# Interface mutations in a minibinder against a NUDIX domain-containing protein

The binder covers a patch of acidic and nonpolar side chains on a NUDIX domain-containing protein from Alphaproteobacteria. Glutamates and an aspartate lie among leucines and prolines, mostly in loops and helices, and a strand contributes a histidine. The binder is a helical minibinder of 74 residues. All structures and effects on binding described here are computed rather than measured.

Target sequence: MTDQPIAHTKDGRPLFDNTPTVVVMLVRHTGSLLVIRRANEPGAGKLGLPGGYHMRGEIWQQAGAREVAEETGYVLELPELIEQVQELVTDEYGNNLVIARYDGPIHHDSAVKQEGETLECMWVSWAGLPDDWAFPLHYAAAKTELES

Starting binder sequence: RRRTRRGRRLRRYLGALVLASSKRDTETMKKIVERYLRGEEPDDYDTEDYESLFDDMSDDELESLMERVARKNQ

The predicted pose of the binder on its target:
Amino acid sequence: MTDQPIAHTKDGRPLFDNTPTVVVMLVRHTGSLLVIRRANEPGAGKLGLPGGYHMRGEIWQQAGAREVAEETGYVLELPELIEQVQELVTDEYGNNLVIARYDGPIHHDSAVKQEGETLECMWVSWAGLPDDWAFPLHYAAAKTELES
Amino acid sequence: RRRTRRGRRLRRYLGALVLASSKRDTETMKKIVERYLRGEEPDDYDTEDYESLFDDMSDDELESLMERVARKNQ
């Protein structure tokens, strides 16, 4: 039952009612942490970590790097350095949430940022860490990262 | 900032790895890592546009970064 397909694609690939994976990124540069202000529900107008669904055709590190680029314009130049998982946890929506770290080279390229993904992004320090976060798990992860 | 010979070598290797990574060229990345691990000088890669990504890093930080990338690409 639970491992039987619920549908098939047009080309016959089985689809299962499986739990999605979400990758969020703790991108740290010169001591500061990259944070976004969400544009969409849930949590529109509140802070979060950049991230999103792990899609077919990419490994989870690529998903994390892609979402950072799309939401903020920051390119993680060596995504192979995404090696430390701070936490793997089931979030409040039932997703497998991977919270991963990156502290390698970056650059900003506005051409890779998708319009309307986020209201803003910012670099925060421990002293300036705001408390208006959409998700307790993201806030806890940000605090743990900045304390270390 | 005055660059050392060691730091210039590391920046050339790391720049070559960034270029190869941008093309998702894992085979070239492995070859670059193998050459680095053999203690050789980097090939004449076109890396000038990428070396500035590392301007704020000390030689020790560059070496640490290079060793991390090498471990992932063996």

Each round mutates the working design, meaning the best binder so far, and is compared with it. Mutations carry forward only when the variant improves predicted binding.

## 1. R24Q

Binder R24 sits in a loop and grazes target Q62. Adding R24Q to the binder should leave predicted binding about the same. The glutamine makes no lasting contact with the target, which suggests that the arginine's light touch contributes little in the starting design.

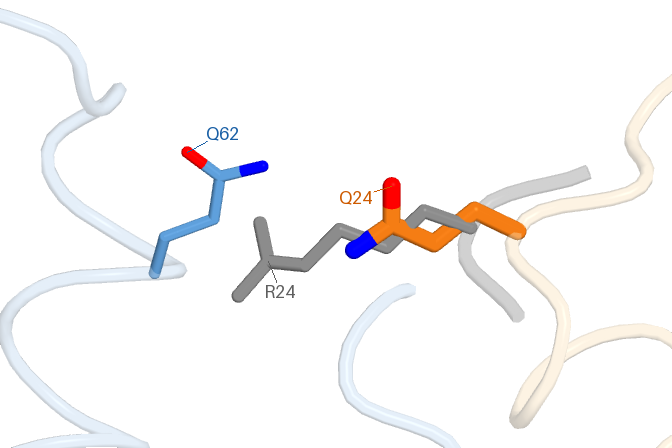
R24Q is shown with the old side chain in gray, the new one in orange and target Q62 in blue. Each close-up shows one of several predicted models, with close polar atoms joined by dashes; the text follows the consensus of the predictions, so the two can differ.

## 2. R24K

R24K replaces the same arginine near target Q62 while keeping its positive charge. Once it is made, the binder is expected to grip the target about as tightly as the working design does. Lysine also finds no stable partner, so charge at this position appears to matter little.

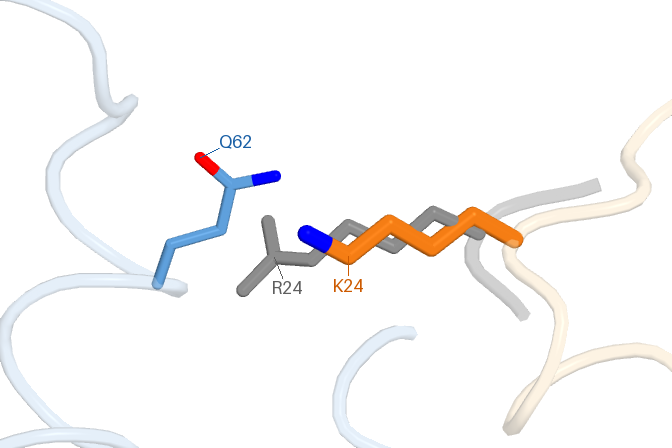
Binder mutation R24K is shown with target Q62.

## 3. K72V

Binder K72, in helix 4, only brushes target E80 and E83. The modeled complex suggests that K72V greatly tightens binding. Valine rests against both glutamates. Although lysine has the complementary charge, a compact nonpolar group probably fits better against the carbon portions of these side chains. K72V enters the working design.

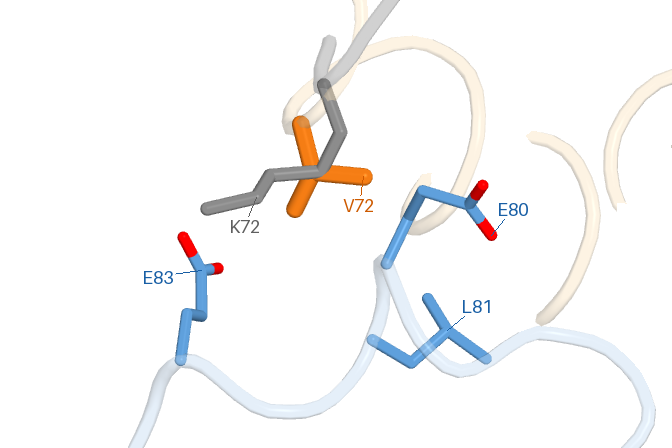
K72V is shown with target E80, L81 and E83.

## 4. L53Y

Binder L53, in helix 3, lies against target E77. Against the working design, the L53Y variant loses on predicted affinity. Tyrosine keeps the E77 contact and also reaches target H107, touching it and forming a hydrogen bond. These contacts do not explain the loss, though the rigid ring may be awkward to accommodate.

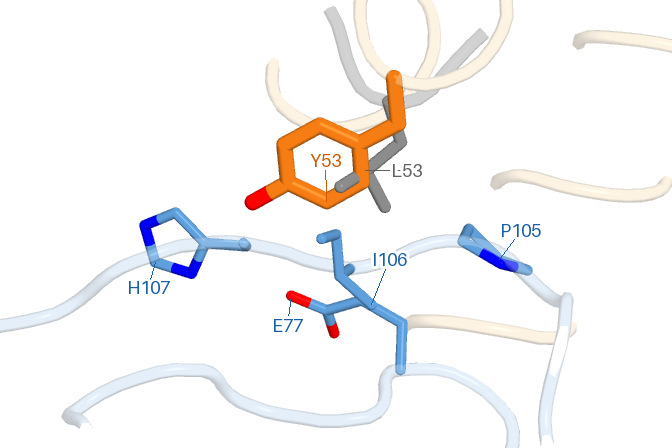
L53Y is shown with target E77, P105, I106 and H107.

## 5. R68L

Binder R68, in helix 4, forms a salt bridge with target D103. Adding R68L is predicted to make binding far weaker. The variant cannot be placed reliably on the target, so its contacts are unknown. Leucine cannot pair with a carboxylate, and loss of the salt bridge is a plausible cause.

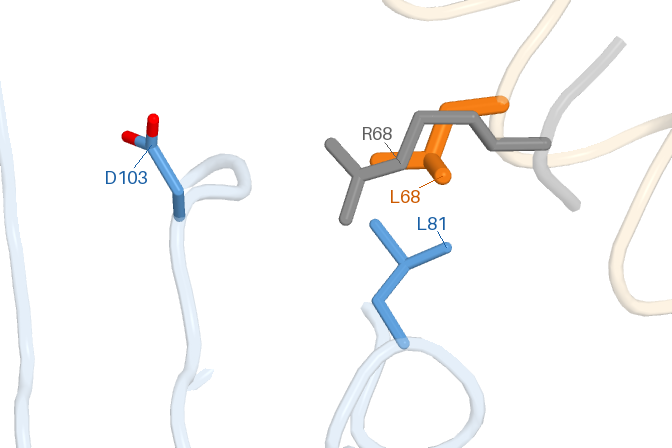
R68L is shown with target L81 and D103.

## 6. R68F

R68F puts an aromatic ring in place of the arginine that pairs with target D103. With this mutation, the binder is expected to hold the target far more loosely than the working design does. Its position on the target is again uncertain. Together with R68L, this suggests that nonpolar bulk cannot stand in for the charged group.

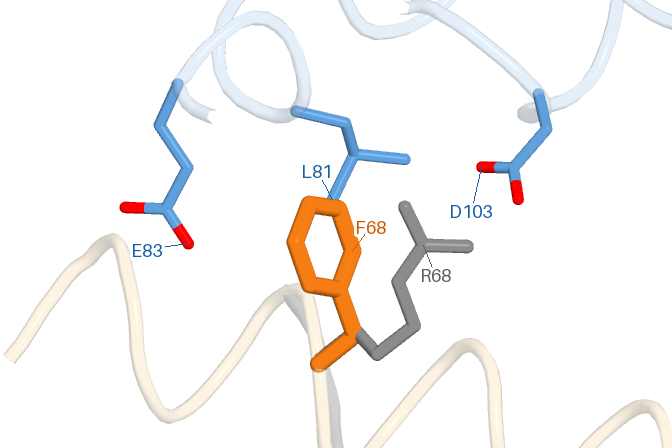
The R68F variant is laid onto the earlier design's pose, with target L81, E83 and D103 drawn.

## 7. V72R

Binder V72 rests on target E80 and E83. The modeled complex suggests that V72R loosens binding relative to the working design. Arginine hydrogen-bonds to the E80 backbone and lies along E83 in a salt bridge, while binder L65 and R68 gain contact with target L81. The added contacts do not account for the result. Ordering a long, charged side chain and stripping away its water may cost more than they return.

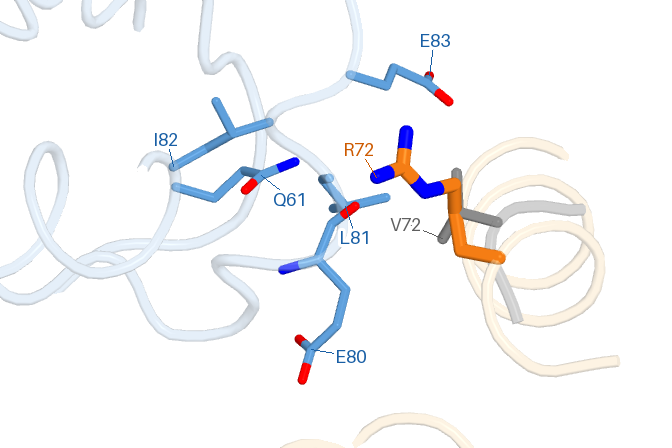
V72R is shown with target Q61, E80, L81, I82 and E83.

## 8. L17F

Binder L17, in helix 1, makes marginal contact with target L78. Against the working design, the L17F variant loses heavily on predicted affinity. Phenylalanine presses on target L78 and E80, and the contacts of binder helix 4 change: L65 meets target L78, R68 meets target L81, and V69 leaves L81. The larger ring may act as a wedge that disturbs the neighboring fit.

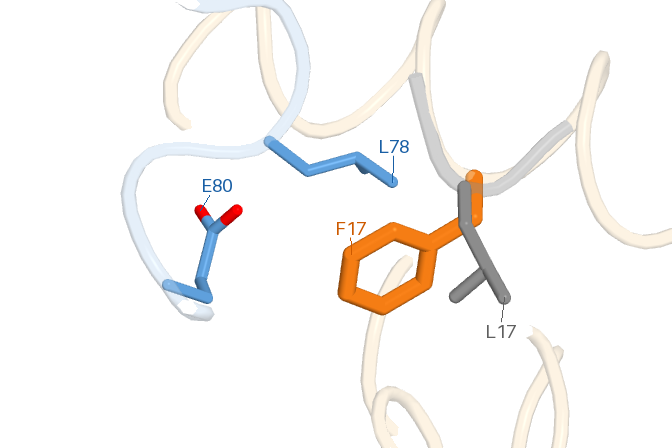
L17F is shown with target L78 and E80.

## 9. V69L

Binder V69, in helix 4, sits against target L81. Adding V69L should make little difference to predicted binding. Leucine reaches target L78 as well as L81. Binder L65 trades target P105 for L81, and binder R68 gains contact with L81 and a salt bridge to target E83. The gains and the loss seem to balance, and the working design keeps valine.

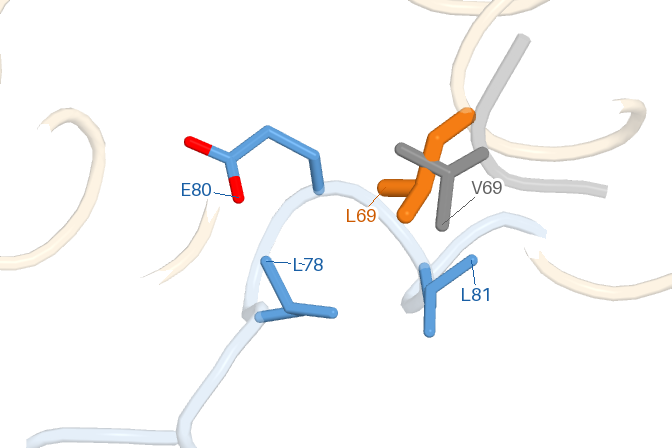
V69L is shown with target L78, E80 and L81.

## 10. R24P

In the current working design, binder R24 lies against target Q62. Once R24P is made, the binder is expected to grip the target much more loosely. Proline holds no persistent contact, and binder M29, in helix 2, comes away from target E80. Because glutamine and lysine are tolerated in the starting design, the likelier cause is proline's restricted backbone, which may reshape the loop and shift the adjoining helix.

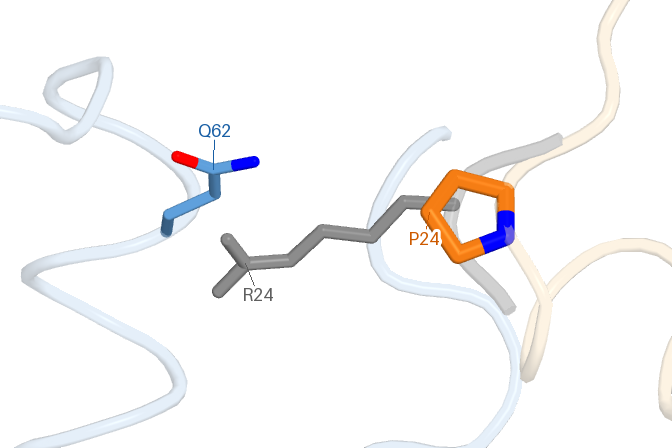
R24P is shown with target Q62.

## 11. L53I

L53I moves the branch point of the binder leucine that touches target E77. The modeled complex suggests that this tightens binding. Isoleucine still rests on E77, and binder R68 gains contact with target L81. Branching nearer the backbone may seat the binder more snugly, although the local contacts give no clear explanation. L53I joins K72V in the working design.

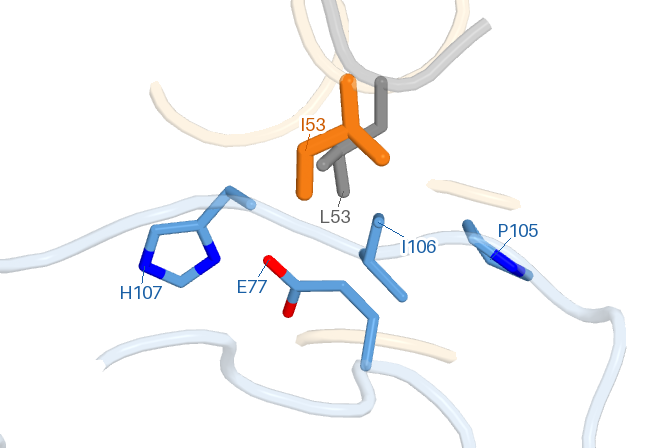
L53I is shown with target E77, P105, I106 and H107.

## 12. S21A and V69A

Binder S21, in helix 1, hydrogen-bonds to target E80, while binder V69 contacts target L81. Against the working design, the variant with S21A and V69A loses by a wide margin on predicted affinity. No dependable bound arrangement emerges. The mutations remove a hydroxyl and shrink a nonpolar side chain, and either or both could be responsible.

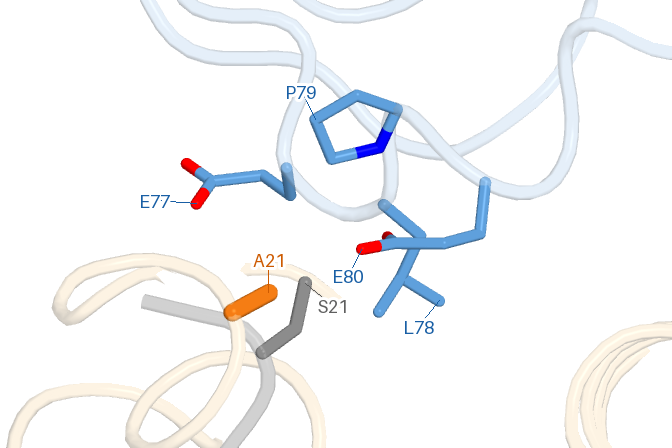
S21A is shown with target E77, L78, P79 and E80.

## 13. S21L and L65Y

S21L replaces the serine bonded to target E80, and L65Y enlarges a binder helix 4 residue that rests on target P105. Adding both is predicted to make binding far weaker. The variant's placement is too uncertain to assign contacts. Loss of the serine hydroxyl is shared with the preceding round and may matter, but crowding by either larger side chain is also possible.

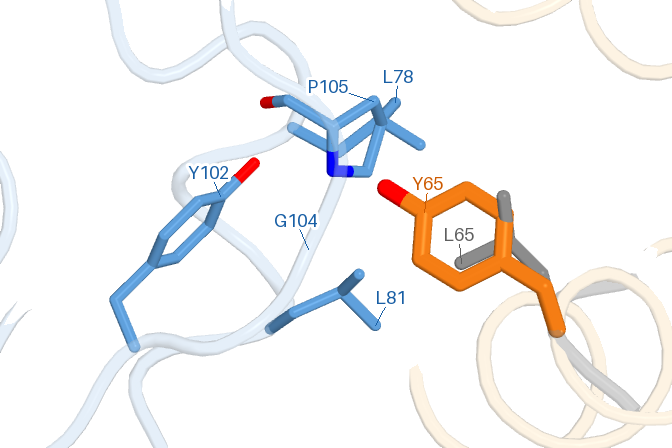
L65Y is shown with the variant laid onto the earlier design's pose, alongside target L78, L81, Y102, G104 and P105.

## 14. I53R and N73L

Binder I53 touches target E77, whereas binder N73, in helix 4, has no consistent partner. Once I53R and N73L are made, the binder is expected to grip the target more tightly than the working design does. Arginine lies against target E77 and H107, forming a salt bridge with the glutamate and a hydrogen bond with the histidine. Leucine just brushes target E80. The contacts point toward the arginine's charge and flexible reach, but neither mutation is tested alone. Both carry forward.

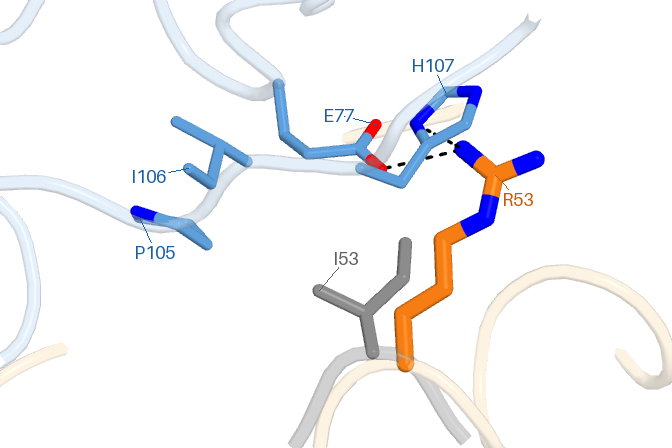
I53R is shown with target E77, P105, I106 and H107.

## 15. R53Y and R68L

Binder R53 engages target E77 and H107. Binder R68 now forms salt bridges with target E83 and D103, and it both touches target L81 and hydrogen-bonds to its backbone. Against the working design, the variant with R53Y and R68L falls far behind on predicted affinity. Tyrosine still touches E77 and H107, and leucine touches L81, but the salt bridges and hydrogen bonds at both positions disappear. Packing alone seems insufficient, in keeping with the earlier results for tyrosine and leucine at these sites.

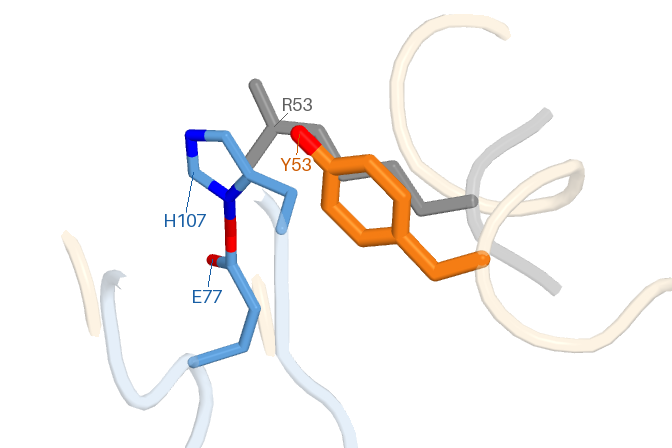
R53Y is shown with target E77 and H107.

## 16. R53K and L65V

R53K changes the charged group facing target E77 and H107, and L65V shortens the side chain resting on target P105. Adding the pair should make predicted binding much weaker. Lysine preserves the E77 interactions and the hydrogen bond to H107 but no longer lies against the histidine. Valine loses P105 and only skims target L78 and L81. Reduced packing is a likely cause, though the two contributions cannot be separated.

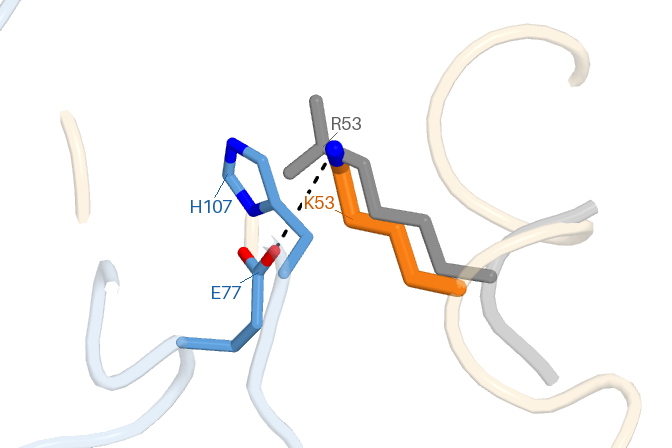
R53K is shown with target E77 and H107.

## 17. V72Y

Binder V72 now rests on target E80. Once V72Y is made, the binder is expected to hold the target far more loosely than the working design does. Tyrosine contacts target E83 instead. Lysine, arginine and tyrosine all fare worse than valine here, which suggests a preference for a compact nonpolar side chain close to E80.

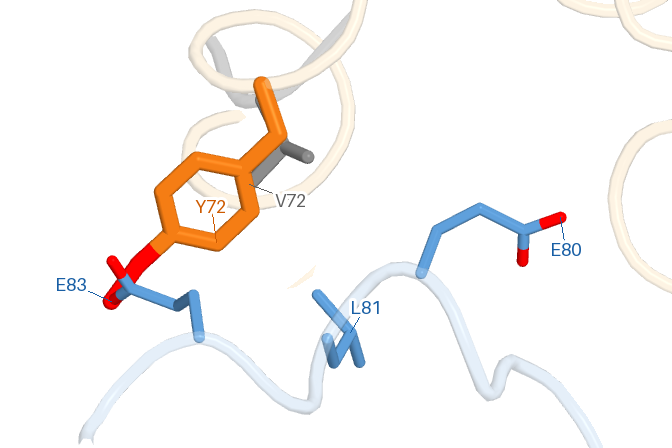
V72Y is shown with target E80, L81 and E83.

## 18. R24L and F54P

Binder R24 contacts target Q62, and binder F54, in helix 3, lies on target P105. The modeled complex suggests that R24L with F54P loosens binding. Leucine only grazes Q62, and proline makes no sustained contact. Binder R53 also loses its packing against target E77 and H107 and its hydrogen bond to H107. Proline may distort helix 3 as well as removing the aromatic ring, but R24L could share the cost.

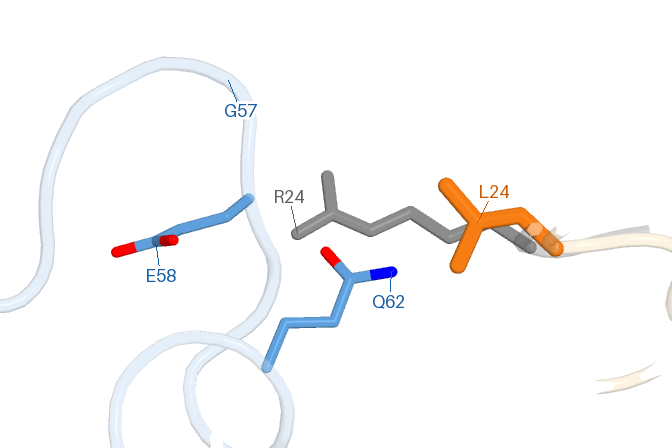
R24L is shown with target G57, E58 and Q62.

## The best design and what the target favors

The best design carries K72V, L53R (by way of isoleucine) and N73L. It is predicted to bind far more tightly than the starting design, and its interface is modeled with confidence.

Final binder sequence: RRRTRRGRRLRRYLGALVLASSKRDTETMKKIVERYLRGEEPDDYDTEDYESRFDDMSDDELESLMERVARVLQ

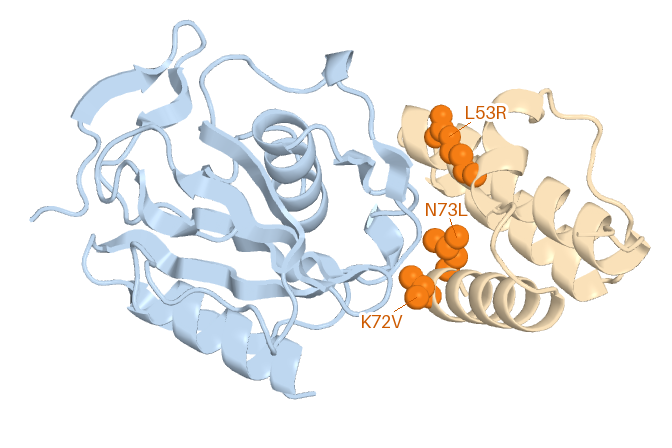
The whole final complex is shown with the target in pale blue, the binder in pale orange and the side chains that differ from the start as orange spheres.

The predictions favor a binder that combines well-placed arginines with close nonpolar packing. Binder R68 has the strongest support, pairing with target D103 and E83 and bonding to the L81 backbone. Binder R53 spans target E77 and H107, although its advantage is seen only together with binder L73. Positive charge does not help everywhere on this acidic surface: position 72 does best with a small valine against target E80.

The favored design also keeps nonpolar side chains at binder V18 against target E77 and L78, M29 against target E80, F54 and L65 against target P105, and V69 against target L81. Leucine is tolerated at position 69. Binder S21 supplies a small hydrogen-bonding group for target E80. The case for S21, F54 and L65 rests on contacts and paired mutations, and that for V18 and M29 on contacts alone.

The predictions disfavor nonpolar replacements at binder position 68, long or bulky side chains at 72, phenylalanine at 17, tyrosine at 53, and proline at 24 and possibly 54. Extra contacts alone do not ensure better predicted binding, and they appear to help only when the side chain fits without disturbing its neighbors.